# Designing a minibinder against Immunity protein 53

This site on Immunity protein 53, from Eubacteriales, posed a problem of mixed chemistry. Its strands display aliphatic and aromatic side chains right beside acidic ones, so a binder had to cover nonpolar surface while leaving the nearby carboxylates with water or a polar partner.

Target sequence, possibly one domain of the protein: MKDTKTEFYQAVSCGQEIEFSYNGKHYFESRDSNNDWYIYCEESKEKQRFISSNELLLHAKFADKNINDIWEDIIIDYIL

Starting minibinder, 70 residues: QNYVQLFSANFLQGVQLLVRTGDAEGAFESWRSTFLEQVKDPKMRARYREIFARHRDRFIEKLRERARAQ

Backbone model:
Amino acid sequence: MKDTKTEFYQAVSCGQEIEFSYNGKHYFESRDSNNDWYIYCEESKEKQRFISSNELLLHAKFADKNINDIWEDIIIDYIL
Amino acid sequence: QNYVQLFSANFLQGVQLLVRTGDAEGAFESWRSTFLEQVKDPKMRARYREIFARHRDRFIEKLRERARAQ
């Protein structure tokens, strides 16, 4: 079984679209261009924007936590 | 159960159907219905039904993009 961290990192790095859940909230990650990666939270309507996939992976926040602190609690819905 | 893999596998089947038939809406419905049938947990099935509804136009365009690359 491929672990969540590996799947997420590969998908983000390749510019794929991801929908996932954390702590009862639903998030959409996508890319509009090489300079516009984003994560959108359905419940809060907040969008976090990043200049690259690496910046997203380093700095995306989920409440006060970084994504690297929450891998065991993320459930990926799909990758396109 | 690996829903991510099933979702992607059924998507690719939908792409093949679109290539054969030229019917993007039919390919979307085939992808959607085939995938939802495989999701046995009622909560997860409702979640995915909502995902397909919210992203209908976006997913149809994804099918078209991939079909053009064939």

All structures and outcomes here were computed from a structural model, and though plausible, none was checked by measurement.

In the starting design, binder helix 1 lay against target I76, Y78, I79 and L80, and helix 2 also reached L80. Helix 3 shared Y78 and L80 and presented basic side chains to target E17, E19, E42 and D77. Each variant was made from the best design so far and compared with it.

## Helices 1 and 3 along the target strands

With V4->W + I51->T, predicted affinity fell. In binder helix 1, tryptophan kept valine's contacts with target I76 and I79 and also reached E7. In helix 3, the smaller, more polar threonine retained target Y78 but lost E19 and D77, and the salt bridge from binder R47 to target E19 disappeared. The helix 3 losses may explain the result, but neither substitution was tested alone.

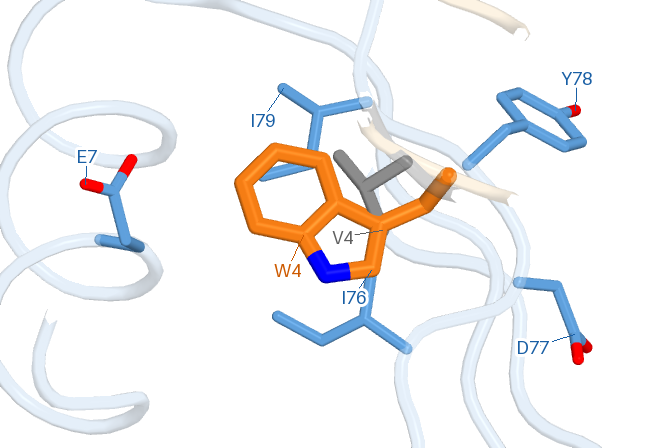
V4->W, with the old side chain in gray, the new one in orange, and target residues including E7, I76 and I79 in blue. Dashes in these pictures mark polar contacts in a single prediction; the text goes by what most predictions agree on, which may be fewer bonds.

R58->F, in helix 3, was disfavored by the calculation. Arginine had rested on target F28 while forming a salt bridge with E17. Phenylalanine touched both but could not pair with the carboxylate, a likely cost. Binder H55 also lost its packing against target Y78.

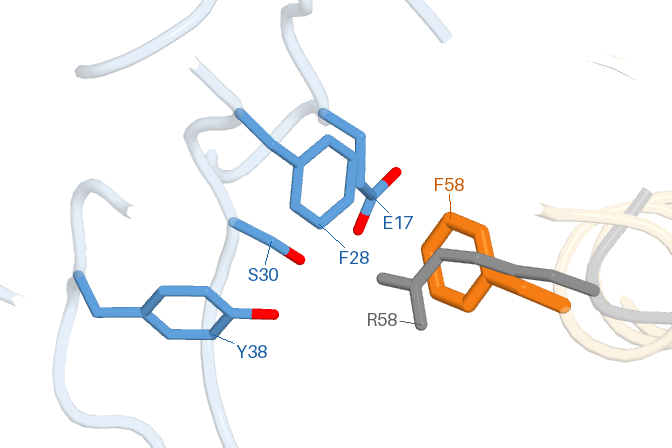
R58->F beside target E17, F28, S30 and Y38.

V4->K lowered predicted affinity. Lysine formed a salt bridge with target E7 and stayed against I76, but gave up I79. Elsewhere, binder R54 gained packing against target E42, while binder R47 lost its bridge to target E19. The new charge pair apparently did not repay these losses.

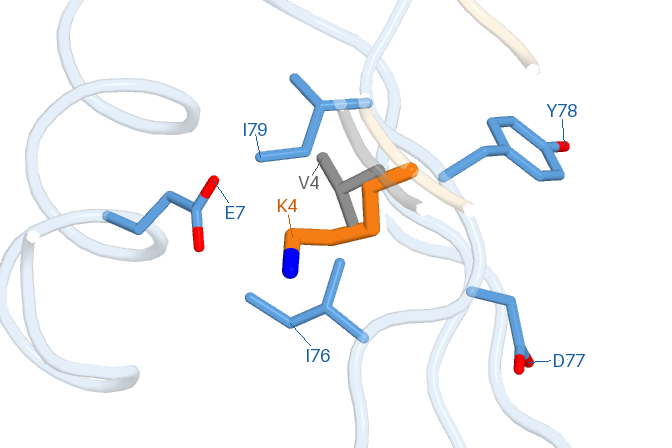
V4->K near target E7, I76 and I79.

The calculation disfavored R47->E, a charge reversal in helix 3. Arginine had paired with target E19, E42 and D77 and leaned on H26, whereas glutamate held no lasting contact, probably because those acids repelled it. The hydrogen bond from binder H55 to target Y78 went too.

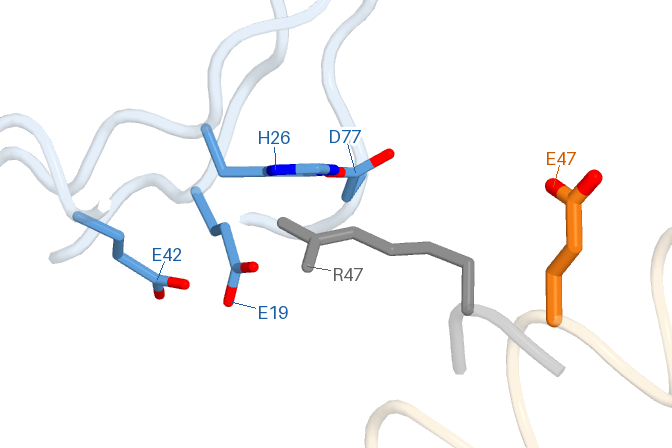
R47->E among target E19, H26, E42 and D77.

For F7->I + F11->K, predicted affinity fell sharply. In helix 1, F7 had covered target Y78 and L80, with F11 also against L80. The variant could not be placed reliably on the target, so its contacts were unknown. Losing aromatic cover over a nonpolar patch was a plausible cause, though the two substitutions could not be judged separately.

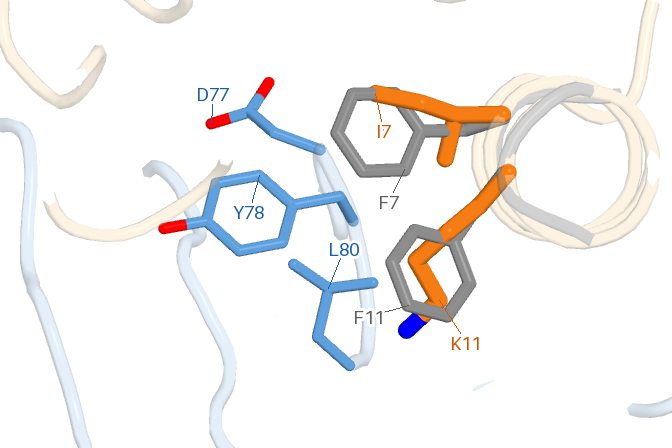
F7->I + F11->K laid onto the earlier design's pose, with target D77, Y78 and L80.

With V4->Y + Q5->R, predicted affinity rose, and this variant became the best design so far. Tyrosine preserved the packing against target I76 and I79, while also lying against E7 and hydrogen bonding to it. Binder Q5 had lacked a stable partner, but arginine formed a salt bridge with target E7 and a hydrogen bond to the backbone of K2. The pair seemed to extend the interface toward the target's N-terminus without sacrificing nonpolar contact, although the share of each was not isolated.

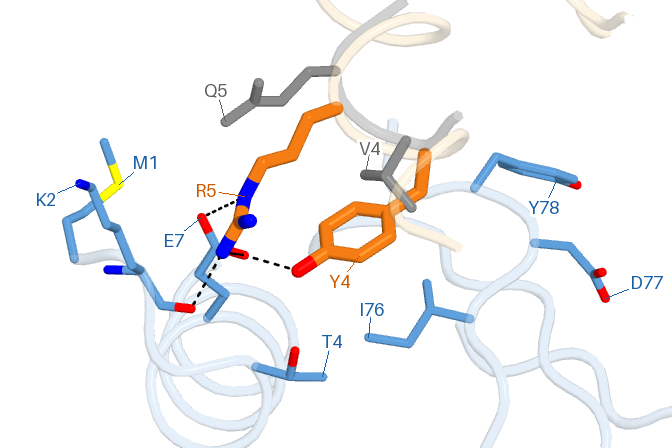
V4->Y + Q5->R near target M1, K2, T4, E7 and I76.

## The rim near target L80 and D77

Q13->L + W31->F left predicted affinity about the same and was not carried forward. Binder position 13, in helix 1, had no persistent target contact with either side chain. In helix 2, the smaller ring at position 31 no longer reached target L80, which suggested that this contact was dispensable here.

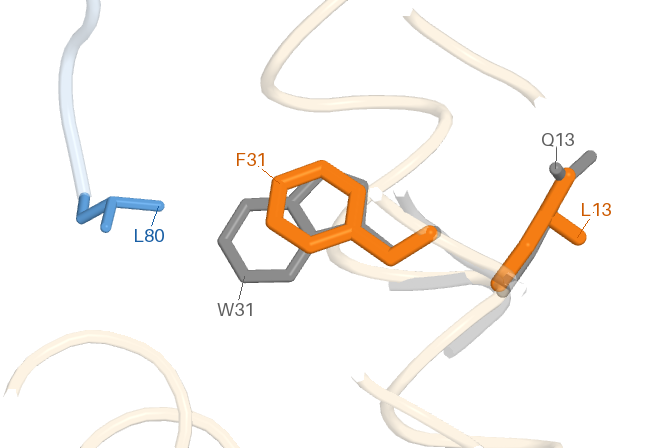
Q13->L + W31->F, shown with target L80.

M44->R, in helix 3, was favored by the calculation. Methionine had not engaged the target consistently, whereas arginine formed a salt bridge with target D77. The benefit probably came from matching an acid through a position with no contacts to lose. R44 joined Y4 and R5 in the best design so far.

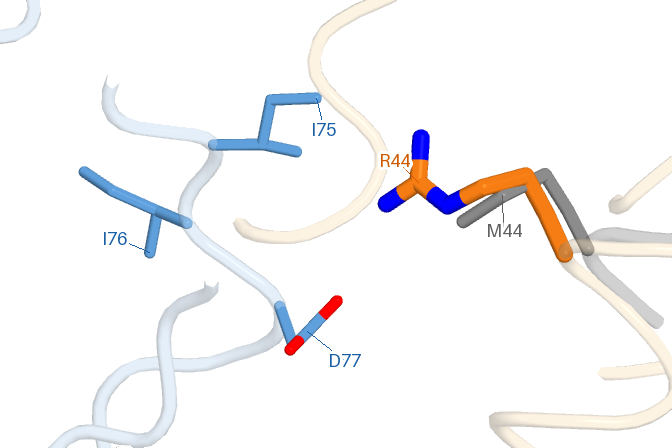
M44->R beside target I75, I76 and D77.

## The binder's N-terminal end and the patch at target Y78 and L80

Predicted affinity fell with N2->S + Y4->N. Binder position 2, in a loop, merely traded a glancing contact with target T4 for one with I76. Asparagine at position 4 sat against target I76, Y78 and I79 and hydrogen bonded to the I79 backbone, but lost tyrosine's packing and hydrogen bonds with T4 and E7. It may have been too short to span the target's strand and helix.

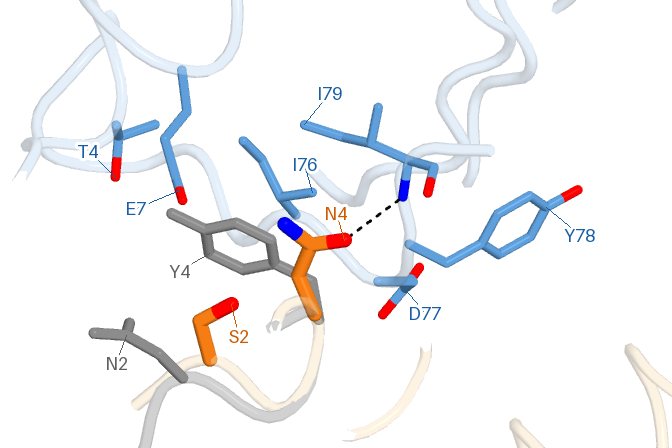
N2->S + Y4->N near target T4, E7, I76, Y78 and I79.

F7->Q was strongly disfavored by the calculation. The helix 1 phenylalanine had rested on target Y78; glutamine met L80 instead, and the binder shifted. Binder Y4 and L6 gained backbone hydrogen bonds with target I79, and L6 moved against target Y78, but binder Y4 lost target T4 and binder R5 lost target M1. The ring therefore appeared to help seat helix 1.

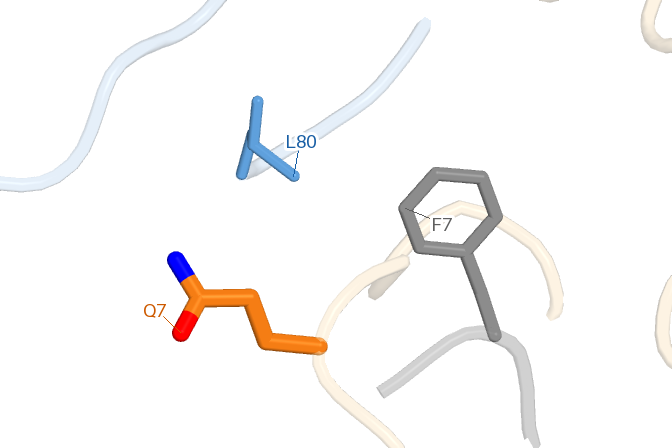
F7->Q near target L80, with the old binder laid onto the new pose.

N2->L + Y4->R brought a large fall in predicted affinity. Leucine in the binder loop found no regular partner. Arginine paired with target E7 and touched I76, but lost T4 and I79. This echoed the earlier lysine and suggested that charge at position 4 could not replace broader packing, though the leucine may have contributed.

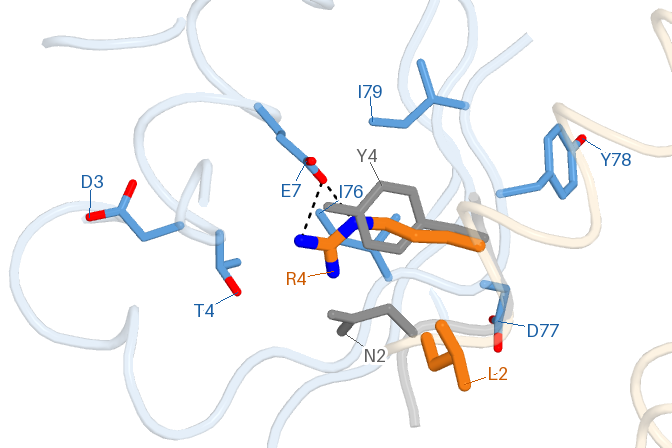
N2->L + Y4->R near target T4, E7, I76 and I79.

After F59->I in helix 3, predicted affinity fell steeply. Phenylalanine had covered target Y78 and L80, while isoleucine only grazed L80. Binder W31 also lost target L80, and binder H55 its hydrogen bond to target Y78. New links from binder R44 to the target I76 backbone and from binder K62 to target E17 did not compensate. Nonpolar character alone seemed insufficient without the ring's reach and flat shape.

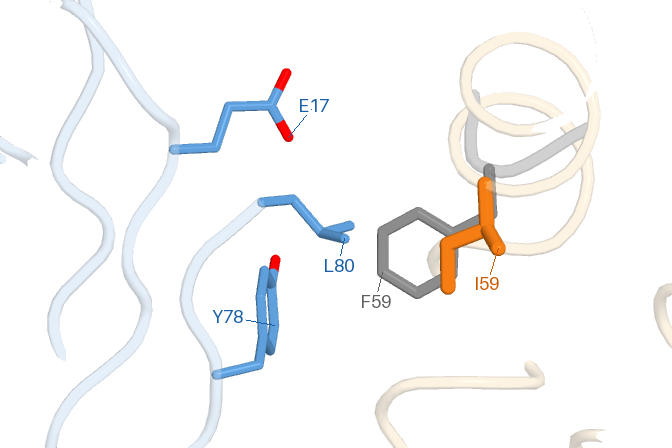
F59->I beside target E17, Y78 and L80.

## Helix 3 and the acidic surface

H55->R + K62->R made little difference to predicted affinity and was not kept. At binder position 55, hydrogen bonds to target E19 and Y78 gave way to a salt bridge with E19 and packing against F28. At position 62, arginine kept lysine's contact with target L80 and added a bridge to E17. Gains and losses may have balanced, since salt bridges must also repay the cost of displacing water.

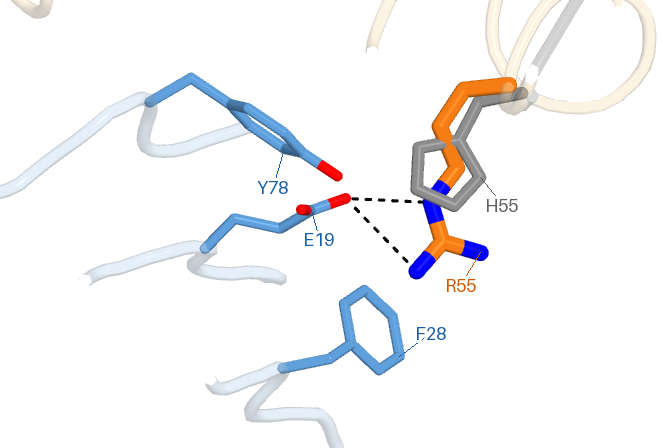
H55->R among target E19, F28 and Y78.

R47->Q was disfavored by the calculation. Neutral glutamine lost arginine's salt bridge with target E19 and its contact with H26. Target Y78 exchanged its hydrogen bond with binder H55 for one with binder R58, and binder K62 gained a bridge to target E17. Taken with the glutamate variant, this implied that arginine contributed something of its own, beyond avoiding repulsion.

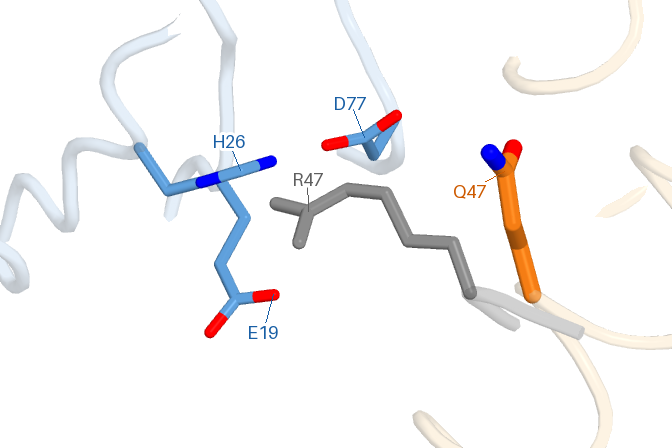
R47->Q near target E19, H26 and D77.

## Along binder helix 1

Predicted affinity fell with R5->M + F11->I. Arginine had engaged target M1, the K2 backbone and E7, whereas methionine only brushed K2 and E7. Isoleucine kept just a trace of phenylalanine's contact with target L80. Binder W31 lost L80 as well, although binder R44 gained a hydrogen bond to the target I76 backbone. Either the polar or the nonpolar losses could have been responsible.

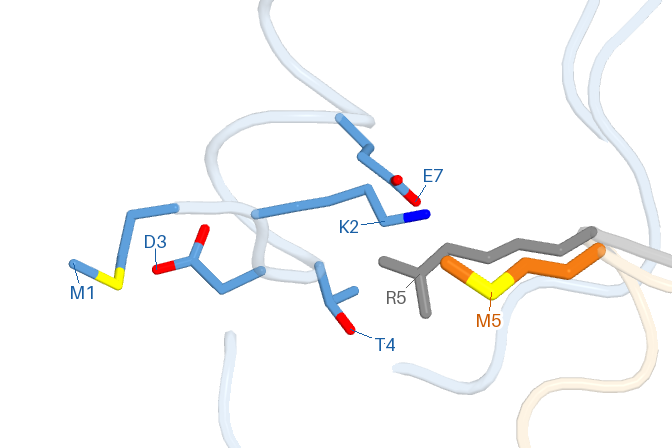
R5->M beside target M1, K2, D3, T4 and E7.

R20->L left predicted affinity essentially unchanged and was not adopted. Neither side chain made sustained contact with the target, which probably explained why removing this charge mattered so little.

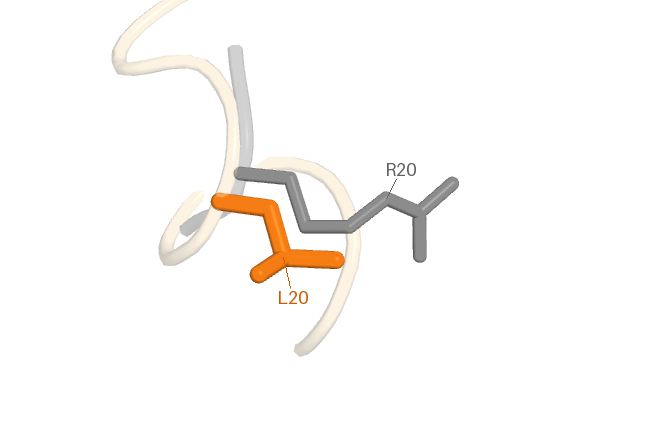
R20->L, with no target residue close enough to be drawn.

## The interface as a whole

The best design overall carried V4->Y + Q5->R + M44->R. The calculation favored it strongly over the starting design and modelled its interface with confidence.

Final sequence: QNYYRLFSANFLQGVQLLVRTGDAEGAFESWRSTFLEQVKDPKRRARYREIFARHRDRFIEKLRERARAQ

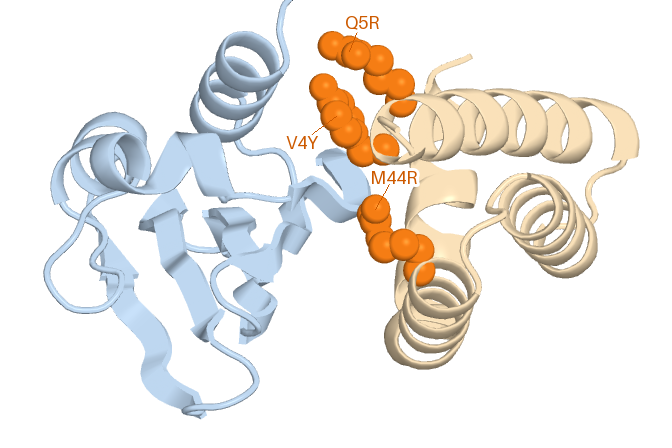
The whole final complex, with the target in pale blue, the binder in pale orange, and the side chains that differ from the start as orange spheres.

The predictions favored aromatic cover over target Y78 and L80. The clearest evidence was for binder F7 and F59, where glutamine and isoleucine, respectively, were each very costly alone. F11 probably helped too, but was changed only alongside other residues. Toward the target's N-terminus, the preferred pair was binder Y4 and R5: a hydrogen-bonding ring that retained target I76 and I79, next to a long basic side chain reaching target K2 and E7.

On the acidic surface, the predictions favored arginine at binder positions 44, 47 and 58, facing target D77, E19 and E17, respectively. They argued against removing those charges, replacing the central rings with smaller or polar side chains, or giving up packing at position 4 for a salt bridge. Added positive charge was favored in the variants where it gave a previously unengaged position an acidic partner and left the existing packing in place.